A nanobody against Paramecium FAD synthase

A tyrosine on one of the target's helices stood out at this site, with a methionine and a phenylalanine nearby and charged side chains along the edges. The target was FAD synthase from Paramecium, possibly a single domain of it, and the binder was a nanobody. Every structure and binding effect described here was computed, and none was measured.

The target sequence: MDNQNSQPSTILFQEAIDFLVKIFQIFKFPQIKICFNGGKDATVVLYLAKMALEKLQISREIECIYFKEKQPFPEIIEFMEQQKKALNLQIVECKGCVKENLQNQVQLQAVIMGTRRSDPHGKTLNLISITDNNYPSLLRINPILEWNYSQIWEFIRTFNIPYCSLYDQGYMCLGEVGKTQPDKNYKIGMKPWEFDPQFERQNRE

The starting nanobody: DVQLQASGGGSVQAGGSLRLSCVASQNVLSALSMGWYRQVPGSQRERVALIMVSDIVYAGSVEGRFTISRDNAKNSIYLQMNNLKPEDSAVYYCRALQGGEYWGQGTQVTVSS

The predicted pose of the binder on its target:
Amino acid sequence: MDNQNSQPSTILFQEAIDFLVKIFQIFKFPQIKICFNGGKDATVVLYLAKMALEKLQISREIECIYFKEKQPFPEIIEFMEQQKKALNLQIVECKGCVKENLQNQVQLQAVIMGTRRSDPHGKTLNLISITDNNYPSLLRINPILEWNYSQIWEFIRTFNIPYCSLYDQGYMCLGEVGKTQPDKNYKIGMKPWEFDPQFERQNRE
Amino acid sequence: DVQLQASGGGSVQAGGSLRLSCVASQNVLSALSMGWYRQVPGSQRERVALIMVSDIVYAGSVEGRFTISRDNAKNSIYLQMNNLKPEDSAVYYCRALQGGEYWGQGTQVTVSS
């Protein structure tokens, strides 16, 4: 093994994988699902989870849940279909009320999410957090909670992880059509890791 | 798409050694995982050795006898198999996880008592 695998960021990546190994020793599909919406954070979590499952020698369909936007970007849908085939995903699409959809997932005990501290509701979360009182009781598993914007893109670059084409068009985060805009400092040819991280969430309603 | 070409299989007496090679069509040494699986007819493919981020994982039955390694300059990974046993006989496949799952065509290893 060469020294490239012992970089400080490599330790961060391995810690997230090892955390998910422990989670998958406790919860089995369909009692756990991976939240996947085609965004960069969820994509990183998906690949971290794939590595954890490989370490445990679990070779089955990866069960995902997608809370579909009213007007998703076509590029997101296309990217998610590519990843579904590439990683053998089973995706349950949920439209409308999140609470009602979770109530219909009667065997679900935990969800793995791409939430980070920079997200609006991520500041007070823990790696494992219980849902709010108004929701069905289940565990939210936040393996990349402490990761910053640069670390997300470092993981993607280091391992040539595919990502939605919108990120090459100036988007730093993705919502839905009409509610997310490219970064105002975008110039044609800029890569998503070239943006100032403090603007990550500035252009999403 | 990644193309993988495995080679180095053959017949050997128990206690012997073989070295498997896997050459990739592009730089897969940045892959999330890359390594070797094996399959005996009628059985599922089983993991033999994987390089994963900062870990190397071996099947218990081969630990201490097999060594996985990589050569960035040749865009290759290797499986050095020492002290071979008849139960190591199988088709050995190399595999990479890089935006998807890619498999080589396999190379036969036969170990005689």

We'll number residues sequentially along each chain, without an antibody numbering scheme. At the start, the binder's CDR1 rested on the target's Tyr47, Met51 and Phe159, CDR2 reached Gln14 and Lys55, and CDR3 met Lys50 and Glu54. The binder's framework Arg47 hydrogen-bonded to the target's backbone at Glu54 and Lys55.

We begin in CDR2, with S54D and D55S. Both old residues hydrogen-bonded to the target's Gln14, and Asp55 also formed a salt bridge with its Lys55. The design came out far behind in the prediction. The new Asp54 took over the salt bridge, but neither position kept its hydrogen bond, which may explain the loss.

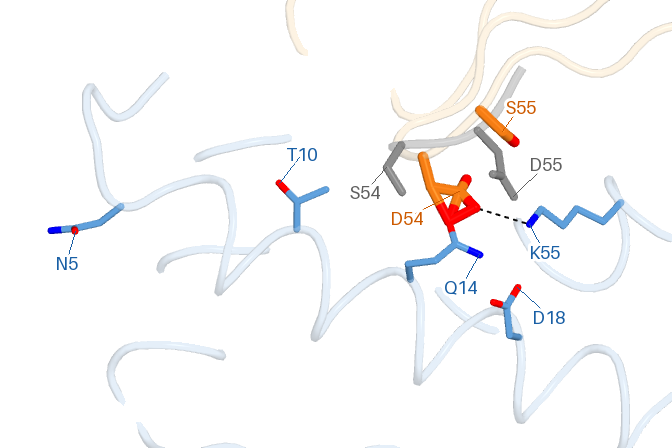
S54D and D55S near the target's Gln14, Asp18 and Lys55, with old side chains gray, new ones orange and target residues blue. In every panel, a dashed line is a polar contact in that particular model; the text goes by what most predictions agree on, which may be fewer bonds.

Again from the start came D55E and G99V. Asp55 held the target's Gln14 and Lys55, while Gly99 in CDR3 made a backbone hydrogen bond to its Tyr47. Predicted binding was improved, and this became the running best. Glu55 kept the aspartate's partners, and Val99 traded the hydrogen bond for packing against the target's Tyr47, Ala86 and Pro162. That added nonpolar contact was a plausible cause, though the mutations were not separated.

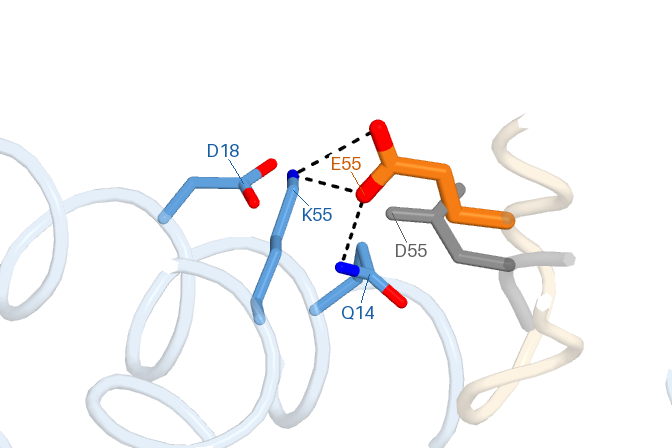
D55E beside the target's Gln14, Asp18 and Lys55.

Carrying both forward, we come to L32V in CDR1, where the leucine lay against the target's Tyr47, Met51 and Phe159. This was predicted to be very damaging. The complex could not be modelled with confidence, perhaps because the shorter valine could not span that hydrophobic patch.

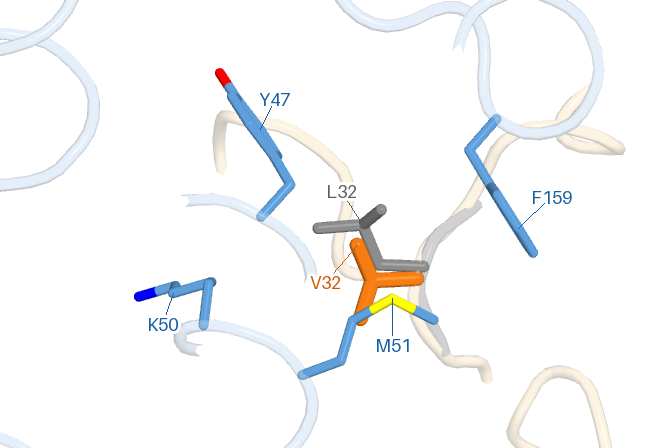
L32V laid onto the earlier pose, with the target's Tyr47, Met51 and Phe159.

The next design combined L32I, S33T and E55D. Leu32 sat on that same patch, Ser33 hydrogen-bonded to the target's Glu54, and Glu55 engaged its Gln14 and Lys55. Predicted binding was sharply reduced. Ile32 lost the target's Phe159, Thr33 only grazed Glu54, and Asp55 lost its hydrogen bond to Gln14. Any of these could have mattered.

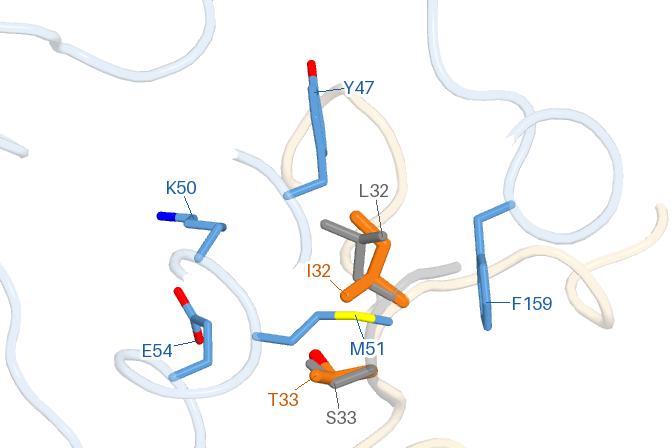
L32I and S33T with the target's Tyr47, Met51, Glu54 and Phe159.

Now take M52F and S54H in CDR2. Met52 nestled among the target's Ile17, Met51, Glu54 and Lys55, and Ser54 had a backbone hydrogen bond to its Gln14. The pair was predicted to be very harmful. Phe52 kept only Ile17 and Lys55, while His54 bonded to the target's Thr10 instead. A rigid ring may have fitted less well than flexible methionine.

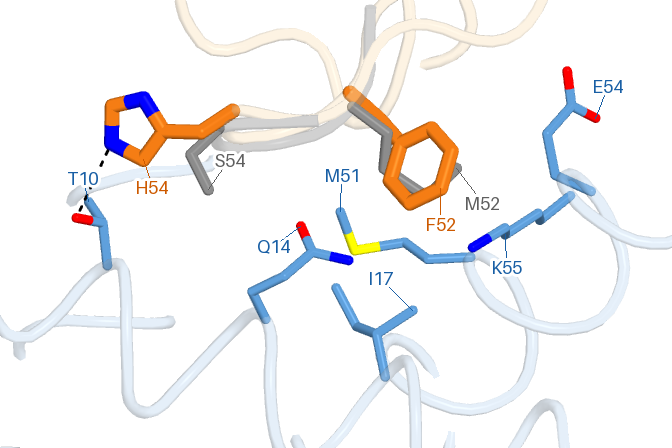
M52F and S54H with the target's Thr10, Gln14, Ile17, Met51 and Lys55.

L50I and L97E followed. Leu50 in CDR2 only brushed the target, while Leu97 in CDR3 leaned on its Lys50 and Glu54. This design fell far behind the running best in the prediction. Ile50 remained peripheral, and Glu97 gained a salt bridge to Lys50 but stopped packing against Glu54. An acid may have been unwelcome so near the target's own glutamate.

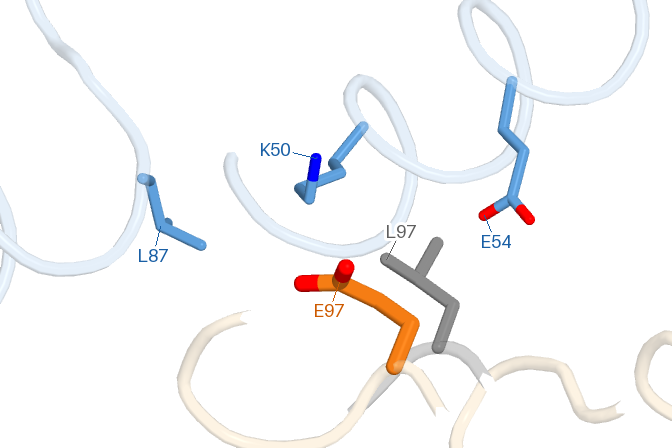
L97E with the target's Lys50, Glu54 and Leu87.

Then came S30M, V53E and S54D. Ser30 touched the target's Phe159, Val53 its Thr10 and Phe159, and Ser54 its Gln14. Predicted binding was greatly reduced, and no reliable pose emerged. One suspect was the charge placed at position 53, beside an aromatic ring.

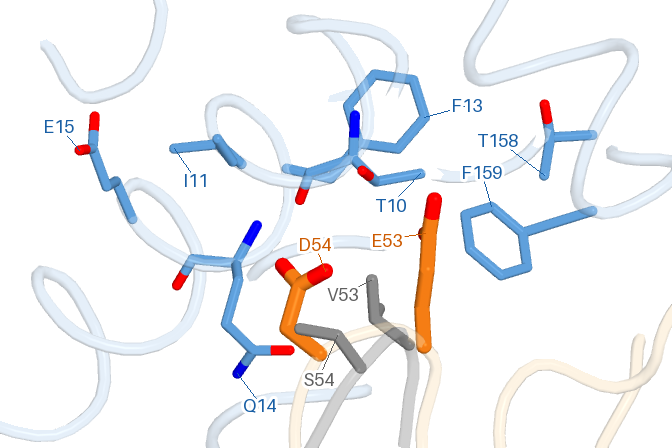
V53E and S54D laid onto the earlier pose, with the target's Thr10, Gln14 and Phe159.

S33I, S54N and L97I touched all three loops. Ser33 had bonded to the target's Glu54, Ser54 to its Gln14, and Leu97 had rested on Lys50 and Glu54. Together they were predicted to be strongly damaging. With the binder's placement uncertain, contacts could not tell us why.

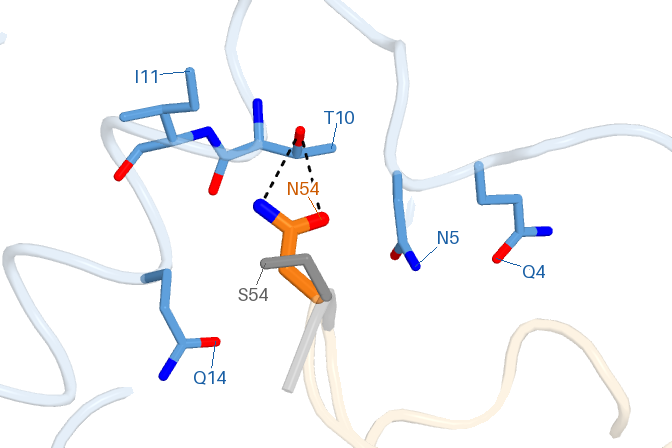
S54N near the target's Thr10, Ile11 and Gln14.

V53L came alone, replacing the valine that contacted the target's Thr10 and Phe159. Predicted binding was essentially unchanged, and the running best kept valine. Leu53 held on to Phe159 and exchanged Thr10 for Phe13 and Gln14, suggesting room for a somewhat larger nonpolar side chain.

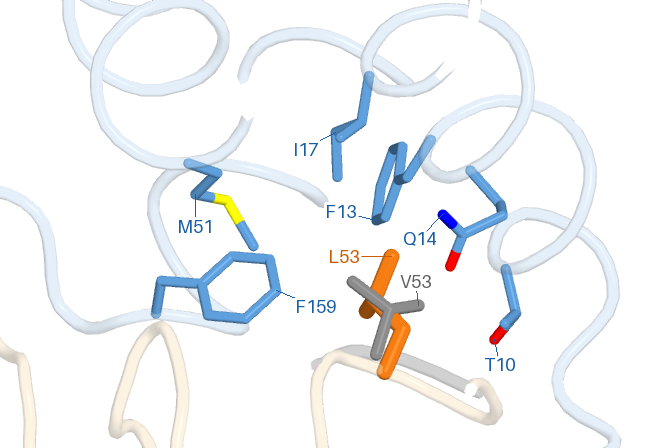
V53L with the target's Thr10, Phe13, Gln14 and Phe159.

Consider next S30A, V53R and R95Y. Ser30 and Val53 both met the target's Phe159, and Arg95 in CDR3 formed a salt bridge with its Glu54. The prediction put this design far behind, without a dependable pose. It removed a charge pair and put a charge in nonpolar surroundings, and either could have been costly.

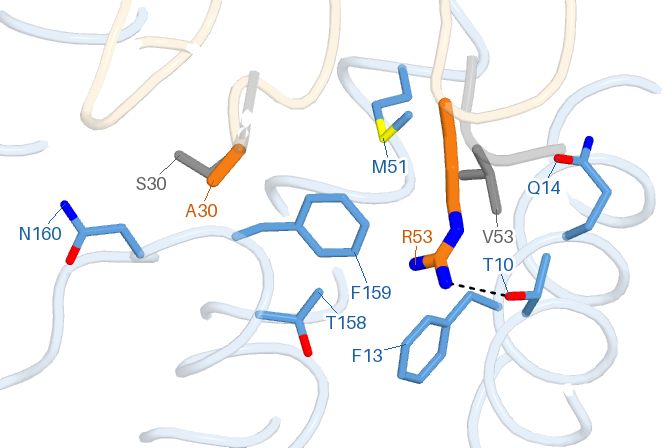
V53R and S30A near the target's Thr10, Phe13 and Phe159.

S30V and R95I again altered the serine beside the target's Phe159 and the arginine paired with its Glu54. They were predicted to be very harmful, and the pose was again unresolved. Isoleucine cannot make that salt bridge, a likely cost, although Arg95 was never mutated alone.

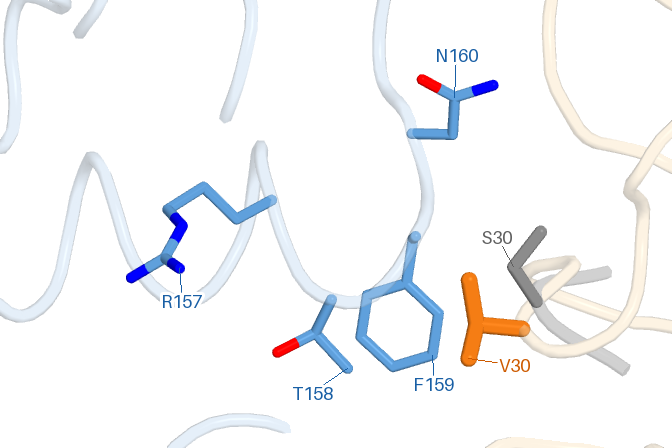
S30V near the target's Thr158, Phe159 and Asn160.

L32S returned to the leucine on the target's Tyr47, Met51 and Phe159. Predicted binding was greatly reduced, with no trustworthy model of the complex. A small polar residue presumably left the patch uncovered. With the valine and isoleucine designs, this pointed to a need for leucine's reach and shape.

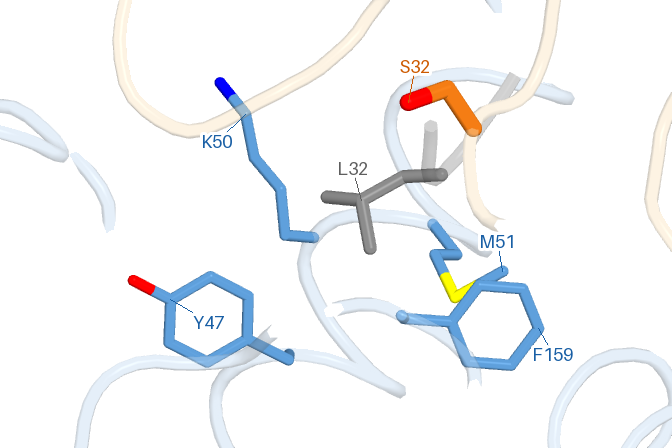
L32S laid onto the earlier pose, with the target's Tyr47, Met51 and Phe159.

V99R replaced the valine tucked against the target's Tyr47, Ala86 and Pro162. It came out far behind in the prediction. Arg99 hydrogen-bonded to the target's Asn160 and still touched Pro162, but left Tyr47 and Ala86. The new polar contacts apparently did not repay the lost packing.

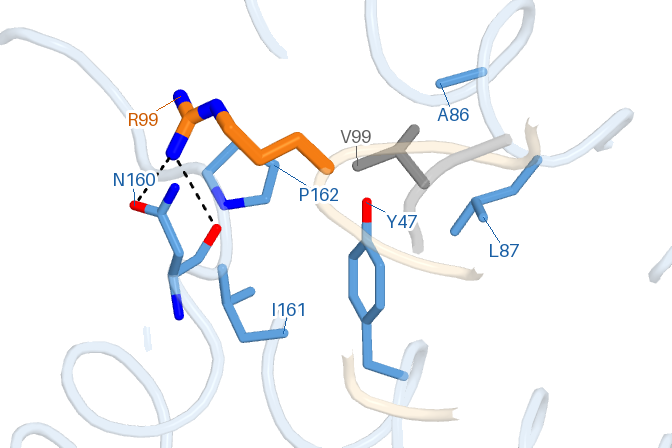
V99R with the target's Tyr47, Ala86, Asn160 and Pro162.

Another design joined S33A, S54H and L97Y, replacing the serines bonded to the target's Glu54 and Gln14 and the leucine on its Lys50 and Glu54. The combination was predicted to be highly damaging. No convincing pose was found, so the cause stayed open.

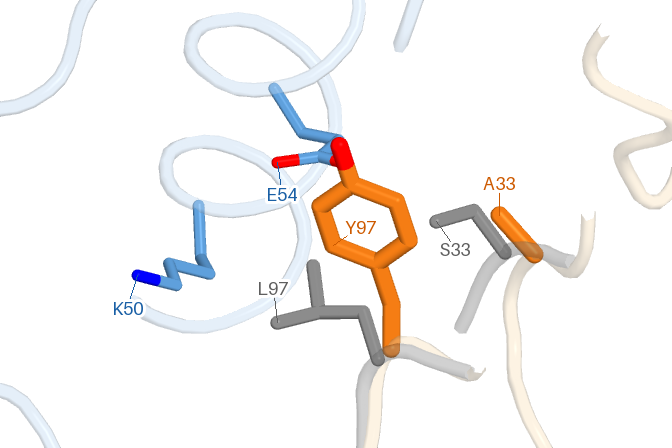
L97Y and S33A laid onto the earlier pose, with the target's Lys50 and Glu54.

S33G changed only the serine that hydrogen-bonded to the target's Glu54. Predicted binding was sharply reduced, and the binder could not be placed reliably. Glycine both removes the hydroxyl and loosens the backbone, and either might have unsettled CDR1.

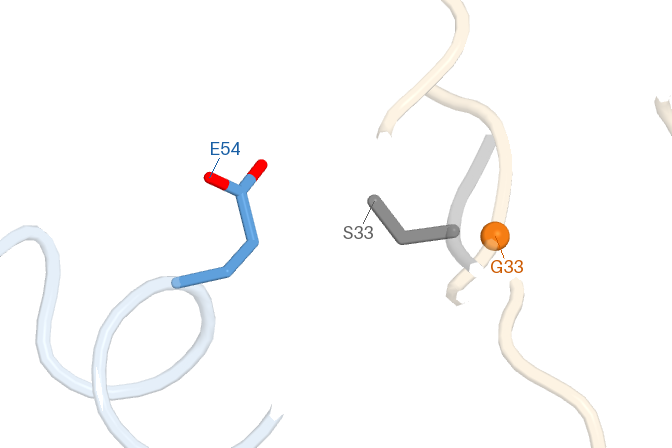
S33G laid onto the earlier pose, with the target's Glu54.

L50Y altered the leucine that skimmed the target's Glu54 and Lys55. It was predicted to be helpful and became the running best. Tyr50 itself only grazed Lys55, so its own contacts did not explain the gain. The effect may have been indirect, since the binder's Val53 gained packing with the target's Phe13, and its Glu55 with Gln14. Notice that Ser33 lost its hydrogen bond here, so that bond alone was probably not why serine mattered.

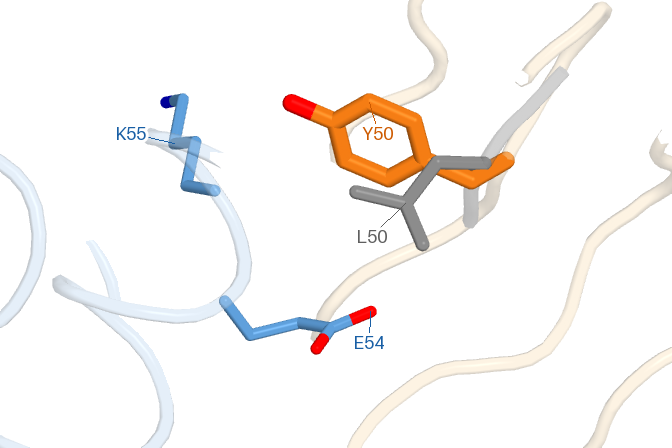
L50Y with the target's Glu54 and Lys55.

On that background came S30T, A31L and S54E. Ser30 and Ala31 lay at the fringe near the target's Phe159, and Ser54 lightly touched its Thr10 and Gln14. This design came out ahead in the prediction and became the running best. Thr30 and Leu31 stayed marginal, the binder's new Glu54 packed against the target's Thr10, and its Gln98 gained a hydrogen bond to the backbone of Phe159. Those contacts may have helped, but no single mutation could be credited.

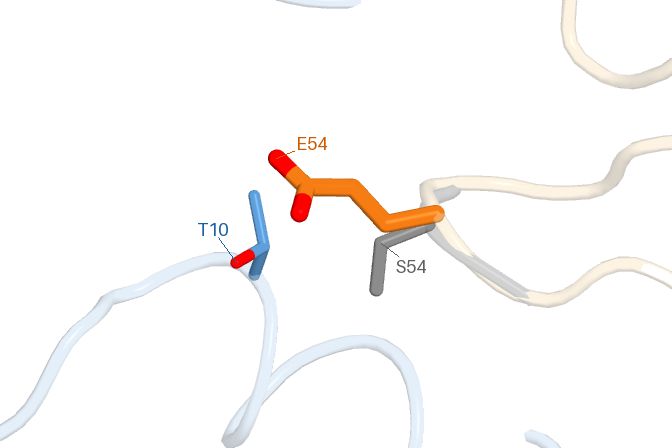
S54E beside the target's Thr10.

That design was the overall best, carrying S30T, A31L, L50Y, S54E, D55E and G99V. It was far ahead of the start in the prediction, with a confidently modelled interface.

The final sequence: DVQLQASGGGSVQAGGSLRLSCVASQNVLTLLSMGWYRQVPGSQRERVAYIMVEEIVYAGSVEGRFTISRDNAKNSIYLQMNNLKPEDSAVYYCRALQVGEYWGQGTQVTVSS

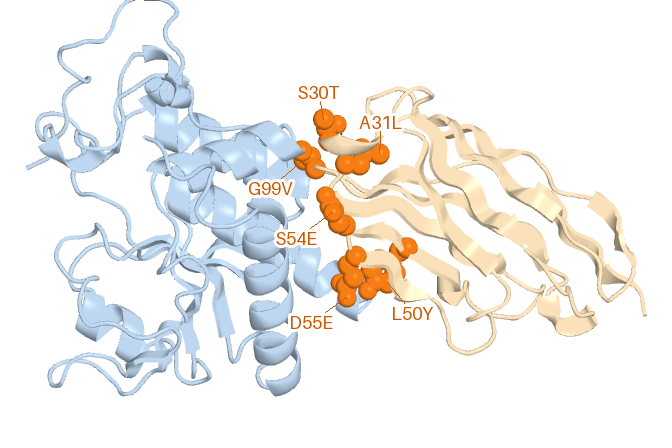
The whole final complex, with the target pale blue, the binder pale orange and side chains that differ from the start as orange spheres.

So what did this target want? The predictions favored a nonpolar center: leucine at binder position 32 over the target's Tyr47, Met51 and Phe159, and valine at 99 against its Tyr47, Ala86 and Pro162. They also favored serine at 33, tyrosine at 50, and valine or leucine at 53. On less direct evidence, they supported the binder's Met52 and Leu97 for packing, its Glu55 for the target's Gln14 and Lys55, and its Arg95 for the target's Glu54. The binder's Arg47 gripped the target's backbone but was never varied.

The predictions argued against shorter side chains at binder position 32, glycine at 33 and arginine at 99, and more tentatively against charge at 53 or 97. A new hydrogen bond or salt bridge was not enough to improve predicted binding when it came at the expense of established packing.